# Pairing a minibinder with a strand of a DUF4286 protein

A phenylalanine on a β-strand, with a second phenylalanine next in the chain, marked the binding site on this DUF4286 family protein from Duncaniella. All structures here were predicted, and every effect on binding was a computed judgement of the modelled interface, not a measurement.

Target sequence: MTILNTTYYVHETVDAEFRRWVTDVYFPSALNIGGLVKPVFARISMPPQEGMSGYAVQLMAENKETAELWHDNHAADLRAKLSGLMGEKMLFFTTYMEILNP

Starting minibinder, 94 residues: SKKEKRKKRFKRRVKILLRLIIKFLEDLKESIDESGIEYKGLNPEVPKEDDEGVKYVTIDLDKYEVDDDDEEIRELFKEAQQLIKEIKEKQAKQ

Computed backbone of the complex, before any changes:
Amino acid sequence: MTILNTTYYVHETVDAEFRRWVTDVYFPSALNIGGLVKPVFARISMPPQEGMSGYAVQLMAENKETAELWHDNHAADLRAKLSGLMGEKMLFFTTYMEILNP
Amino acid sequence: SKKEKRKKRFKRRVKILLRLIIKFLEDLKESIDESGIEYKGLNPEVPKEDDEGVKYVTIDLDKYEVDDDDEEIRELFKEAQQLIKEIKEKQAKQ
């Protein structure tokens, strides 16, 4: 199993909109498309900058190739509306991690 | 100029994101042996403004060979790359 993790850092003024997008748009759409399971949405305890919040947004795929193809094919489209509203107020990076003890 | 302001904002976002990535990699390095996971890769995405709007560009930490005159950006890249190398070396010993 491979974790498709995206770490987001969002400005406080868009924090509520971001959280609604994750729960109401991103996770439902990702699960409906298929290939990903077991959504995890967590707040990161220590943000590096005042006025920003950090979040881990995770889904699990069978393997890294499945996670990468899903990300490459779907993630940008799902973020498209959000990205236009957020502009510079959202930074993120995606990490792929394999679970060694399933 | 408008173009110069956009470039300055983009560089600021790159620095912020690289510091966040460095912190993530430091924490991962400390915990990787006990984590039950294997690091497989990292893809940073930074918002960039142009005349048509805002879009995210991917920065490849493994292929960055840019002659960038911003010394801080060069140092942050080297630090992130070194951490990735150290994580991969720890995983190879297991």

The binder's first strand and the loop before it formed backbone hydrogen bonds along the target from F92 to L100. Its first helix covered target Y9, L91, F93 and T95, while Y56, on its second strand, lay against target S83, M90 and F92. Each round was compared with the baseline, the best design up to that point. Residues belong to the binder unless marked as the target's.

## The surface around target F92 and F93

In round 1, E38->V with Y56->I underperformed the baseline in silico. On the first strand, V38 kept the backbone bond to target E98 and removed a nearby like charge. I56 still touched target F92 but lost the tyrosine's packing against target S83 and M90 and its hydrogen bonds to the backbone of target G87 and M90. Those losses may have outweighed any charge relief.

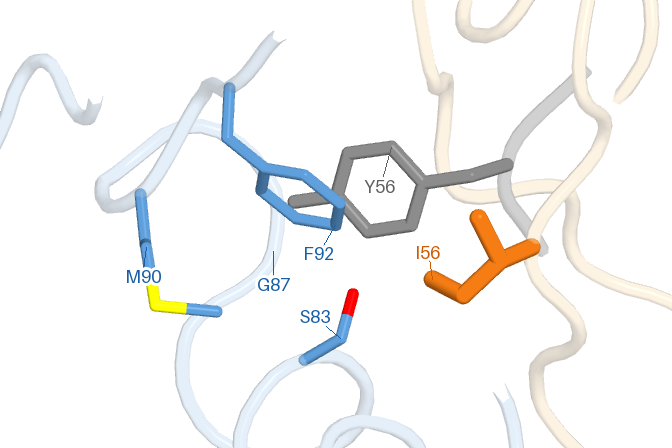
Y56->I beside target S83, G87, M90 and F92, with the old side chain gray, the new one orange and target residues blue. Here and below, any dashes link polar atoms that lie close in one sampled model; the description keeps to bonds found in a majority of the models.

L17->M and L42->M left the design about level with the baseline in round 2. In the first helix, M17 settled against target L91, F92 and F93, which leucine had only grazed. M42 preserved the first strand's contact with target F93. Flexible, nonpolar methionine seemed to fit both sites without adding anything, and neither mutation was kept.

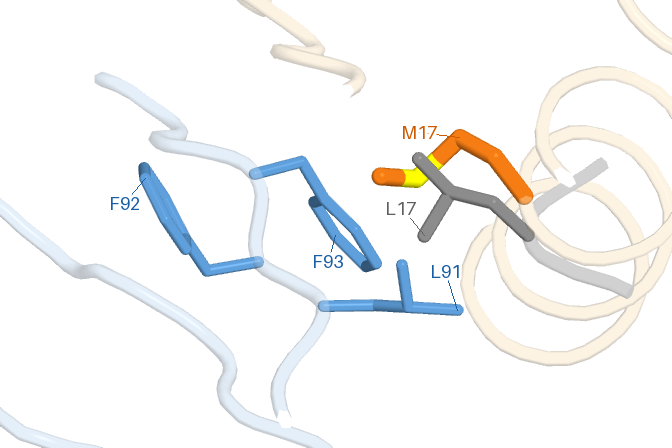
L17->M beside target L91, F92 and F93.

Round 3 combined L42->Y with E45->L and underperformed badly in silico. L42 had rested on target F93, and E45 had both touched target F92 and paired with its backbone. The new complex could not be modelled reliably, so crowding by the larger tyrosine remained only a guess.

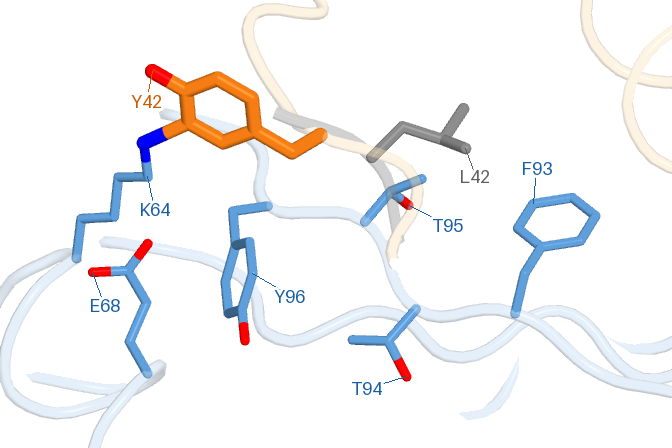
L42->Y with target K64, E68 and F93 through Y96.

The round 4 design, carrying L17->Y and E45->A, underperformed in silico. Y17 lay against target L91 and F92 and hydrogen-bonded to the latter's backbone. However, A45 lost the strand's own backbone bond to that residue, and I16 slipped off target L91. The tyrosine may have competed with strand pairing, or alanine may have supported the strand poorly.

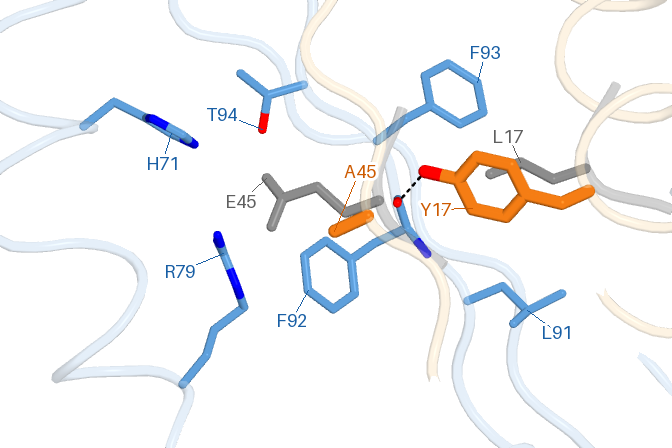
E45->A and L17->Y among target H71, R79 and L91 through T94.

Round 5 paired E45->Q with Y56->L and roughly matched the baseline, which was retained. Q45 lost the backbone bond to target F92, while L56 kept only the tyrosine's contact with that phenylalanine. The contacts did not explain why these losses cost so little.

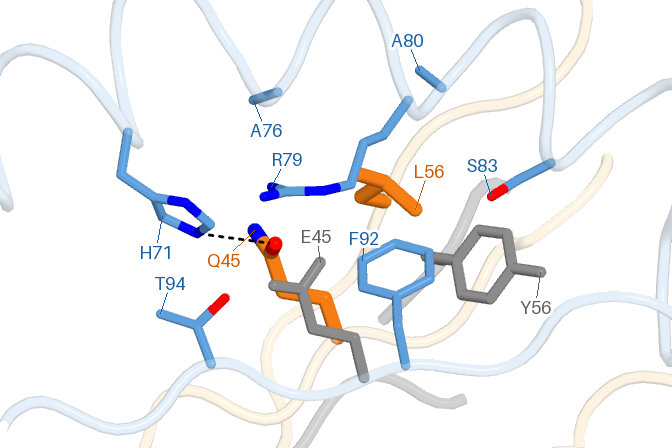
Y56->L and E45->Q near target H71, R79, S83, F92 and T94.

## The first strand along target T94 to L100

With K40->E and P44->D, round 6 made no appreciable difference, and neither was adopted. E40 retained the packing against target K64, Y96, M97 and E98, but the salt bridge to target E98 became a meeting of like charges. It also gained hydrogen bonds to target T2 and the backbone of target E98. Where proline had made little contact, D44 formed a salt bridge with target R79 and engaged target F92 through T94. These gains plausibly offset the repulsion and the loss of E45's backbone bond.

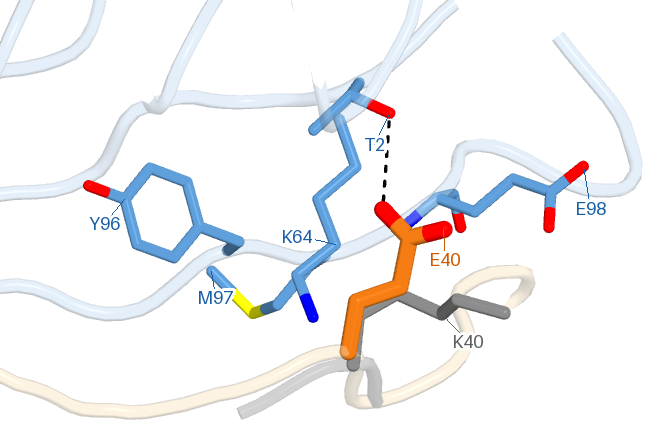
K40->E amid target T2, K64, Y96, M97 and E98.

K40->I and L42->H together underperformed in silico in round 7. I40 kept its packing partners but lost the salt bridge to target E98 and the bond from its backbone to target K64. H42 left target F93, suggesting that a polar ring made a poor substitute for leucine there, although either mutation could have been responsible.

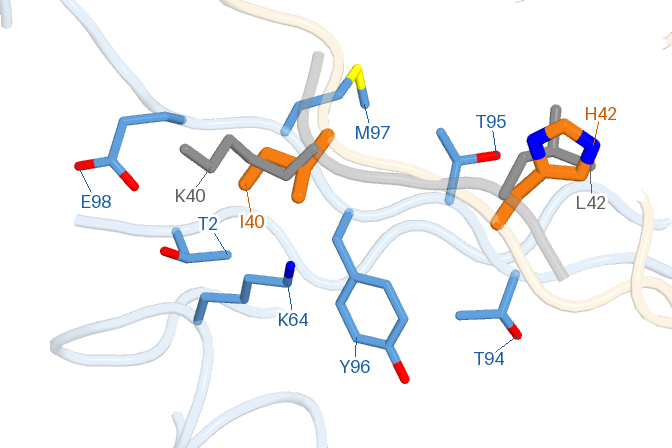
K40->I and L42->H beside target K64 and T94 through E98.

Round 8 introduced I37->V and E38->H, and the pair outperformed the baseline in silico. The smaller V37 still touched target M97. H38 preserved the backbone bond to target E98 and the contact with target L100 without placing two acids together. Charge relief was one possible explanation and a better fit for valine another. Both mutations entered the baseline.

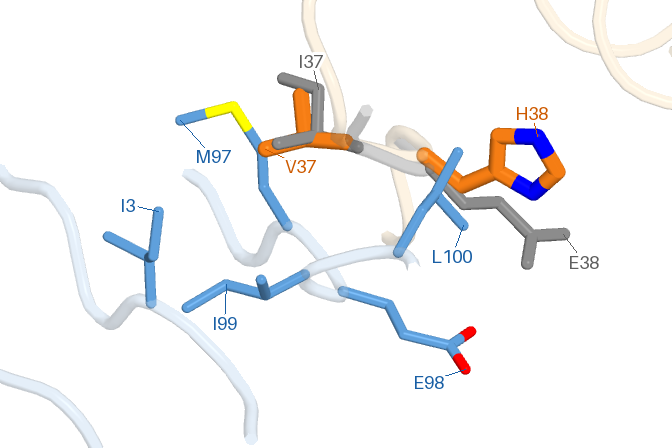
E38->H and I37->V near target I3 and M97 through L100.

In round 9, H38->V plus P44->W underperformed that new baseline in silico. V38 made the same contacts as histidine, and W44, despite its size, only brushed target F92 and F93, as proline had. Elsewhere, E45 lost its backbone bond, Y39 left target T95 and P47 left target L91, suggesting a disturbance along the strand.

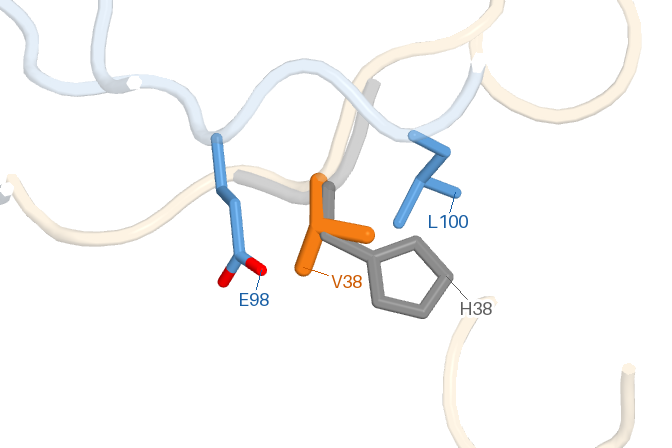
H38->V beside target E98 and L100.

D33->P and the reversion H38->E outperformed the baseline in silico in round 10, and both were carried forward. Loop position 33 had no lasting contact with the target before or after, so proline may have helped by stiffening the approach to the strand. E38 kept histidine's contacts and restored the like charge near target E98, which cast doubt on charge relief as the explanation for round 8.

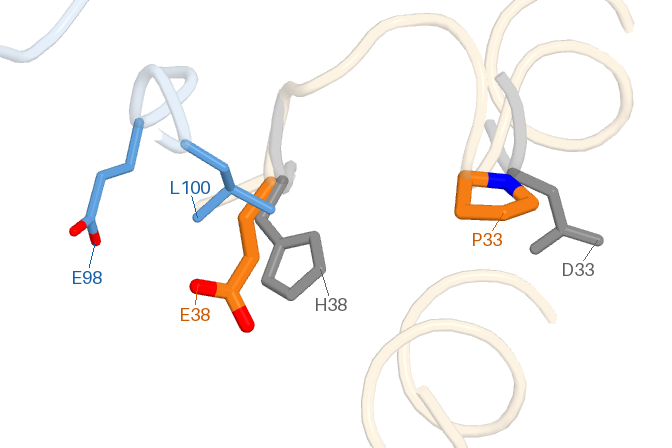
H38->E and D33->P with target E98 and L100.

## The strand's flanks and the Y56 site

Round 11 brought G36->V and P47->N, which underperformed by a wide margin in silico. V36 maintained the loop's backbone bond to target L100. At the strand's other end, N47 gave up proline's packing against target E88 and L91 and only skimmed target G87 and M90. Hydrogen bonds from E45 to target F92 and from Y56 to target M90 also disappeared, so that end may have loosened.

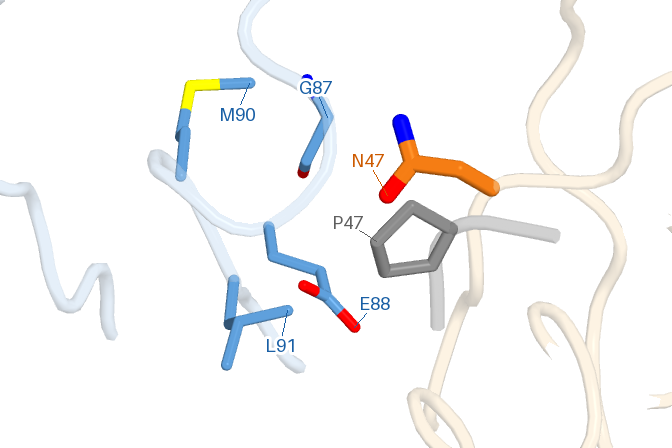
P47->N near target G87, E88, M90 and L91.

Combining K40->L with Y56->S in round 12 gave a design that underperformed in silico. L40 preserved lysine's backbone bonds and packing but could not form its salt bridge with target E98. S56 hardly reached the target, apparently too short to cover target F92 or carry a hydroxyl to the backbone of target G87 and M90.

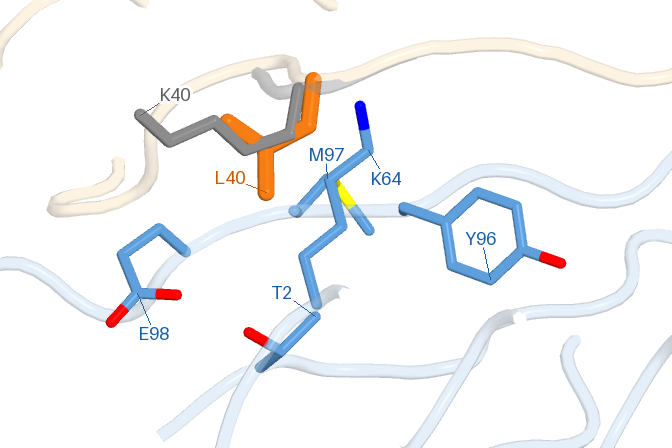
K40->L amid target T2, K64, Y96, M97 and E98.

In round 13, I16->V and Y56->K underperformed heavily in silico. The shortened helix residue kept target L91 but lost target Y9. K56 touched target F92 and hydrogen-bonded to target S83 in place of the backbone of target G87 and M90. E45's backbone bond and P47's packing were lost too, consistent with a wider unsettling of this region.

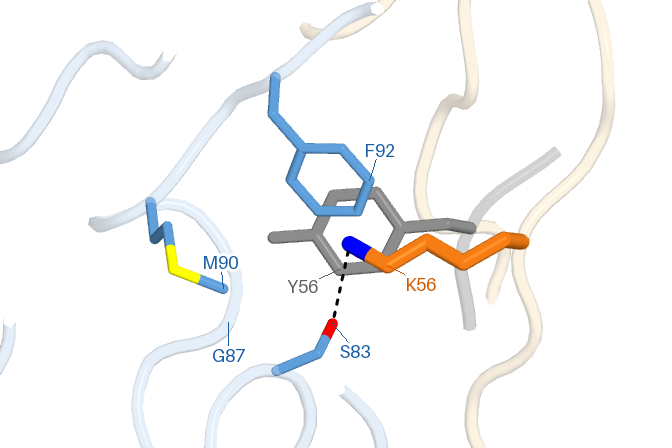
Y56->K beside target S83, G87, M90 and F92.

Round 14, with E38->K and Y39->F, underperformed in silico. K38 kept the existing backbone bond and packing but formed no salt bridge with target E98, despite its complementary charge. F39, lacking the hydroxyl, drew away from target T95. The charge reversal seemingly offered too little in return.

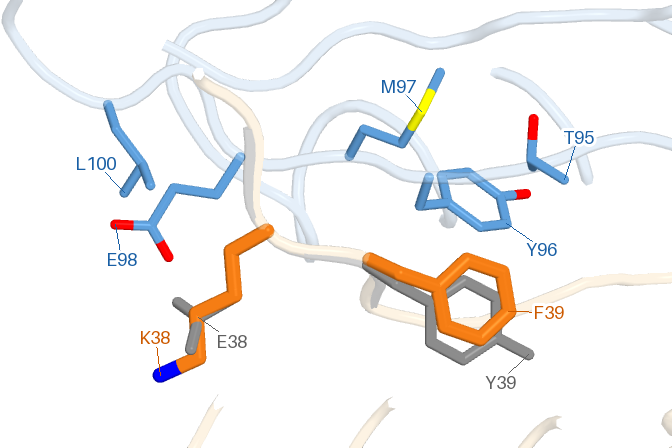
E38->K and Y39->F along target T95 through E98 and L100.

R13->L and G36->N performed on a par with the baseline in round 15 and were not kept. In the helix, L13 still touched target E88 but lost the salt bridge to it and the contact with target L91. N36 kept its backbone bond to target L100 and added packing and further hydrogen bonding there. The changes may have cancelled, or both may have mattered little.

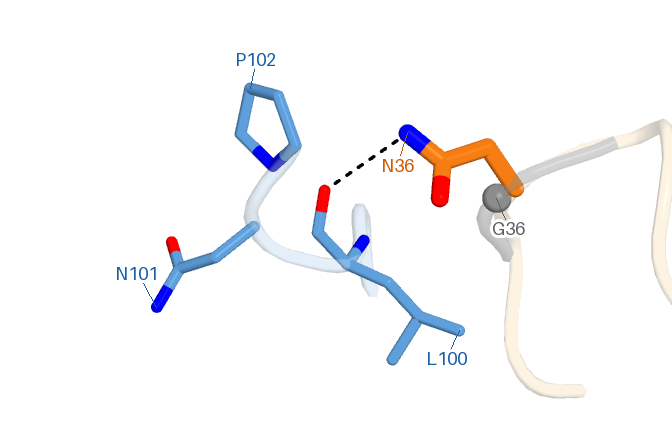
G36->N beside target L100, N101 and P102.

With L17->D and Y56->W, round 16 greatly underperformed in silico. D17 lost leucine's packing against target F92 and F93, a nonpolar surface where burying a charge would be costly. W56 made no stable contact in place of tyrosine's bonds and packing. Its larger ring might not have fitted, or D17 might have displaced the binder.

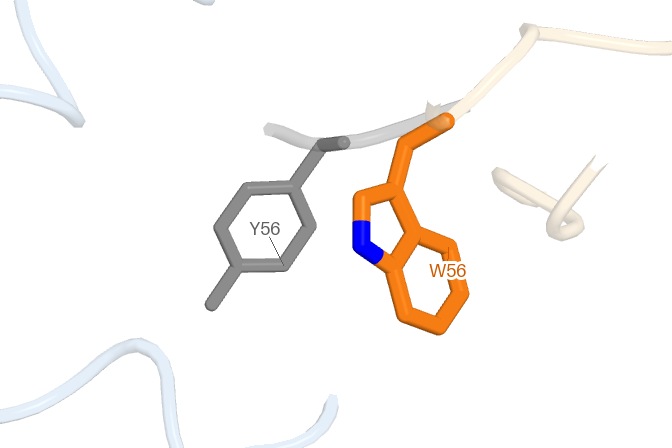
Y56->W with the old binder overlaid on the new pose and no target residue near enough to draw.

## The strand's middle and the loop at target E88

In round 17, N43->L with P44->M outperformed the baseline in silico, and both were adopted. L43 retained the backbone bond to target T94 and added nonpolar contact with target Y96. M44 made as little contact as proline, though it restored a backbone NH within the strand. Either the added packing or a more regular strand could have helped, despite I16 losing touch with target L91.

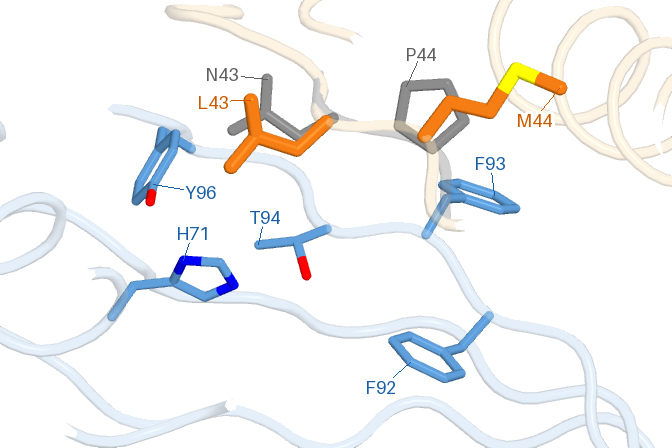
N43->L and P44->M near target H71, F92, F93, T94 and Y96.

Round 18 tested R13->N and Q94->M and came out about even, leaving the baseline in place. N13 lost the salt bridge and close contact with target E88. At the binder's C-terminus, M94 only grazed target L100, as glutamine had. As in round 15, R13's salt bridge appeared dispensable.

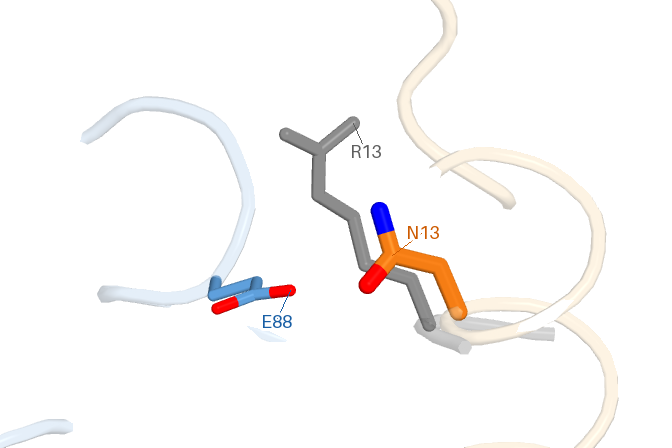
R13->N beside target E88.

P47->I and Q94->E essentially tied with the baseline in round 19 and were not retained. I47 traded proline's contact with target L91 for target L85 and G87, while E94 lost even the faint touch on target L100. One nonpolar contact at position 47 seemed able to replace another.

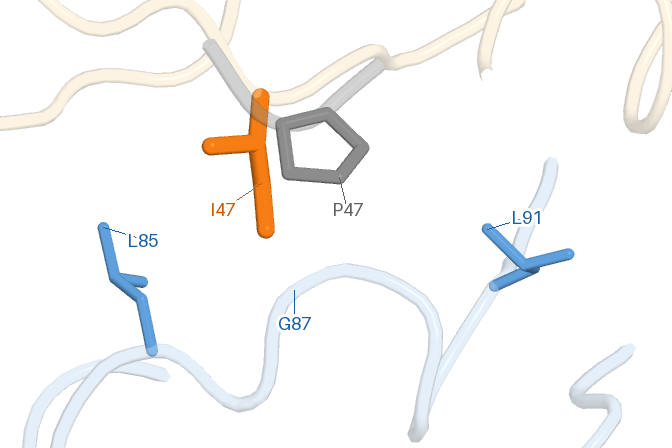
P47->I near target L85, G87 and L91.

## The whole interface

The best design came from round 17 and far outperformed the start in silico. It carried D33->P, I37->V, N43->L and P44->M.

Final sequence: SKKEKRKKRFKRRVKILLRLIIKFLEDLKESIPESGVEYKGLLMEVPKEDDEGVKYVTIDLDKYEVDDDDEEIRELFKEAQQLIKEIKEKQAKQ

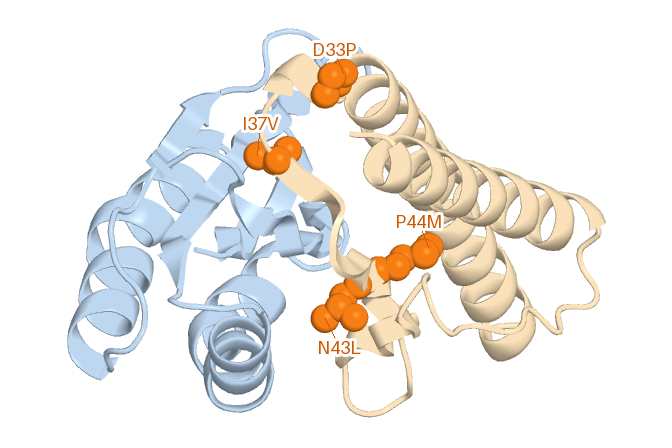
The final complex, with the target pale blue, the binder pale orange and side chains that differ from the start as orange spheres.

The predictions favored a binder that paired its backbone with target T94, Y96, E98 and L100, here through positions 36, 38, 40, 41 and 43. Nonpolar side chains surrounded that pairing: I21, F24 and L42 covered target F93, L20 met target Y9, V37 met target M97, and L43 met target Y96. Proline in the loop at 33 and methionine in the strand at 44 accompanied gains with little direct contact. Because mutations came in pairs, all single-position preferences remained inferences.

The models also favored leucine or methionine at 17 and 42, long polar or charged side chains at 40 and 45, and proline or isoleucine at 47. Tyrosine at 56 offered both packing against target F92 and a hydroxyl for the target's backbone, and only leucine replaced it without a predicted loss.

Choices to avoid, by these predictions, were aromatic or polar residues at 17 and 42, aliphatic residues at 40, and isoleucine, serine, lysine or tryptophan at 56. Charge matching at 13 and 38 brought no consistent computed benefit, so the predictions favored attending first to strand pairing and the nonpolar packing around it.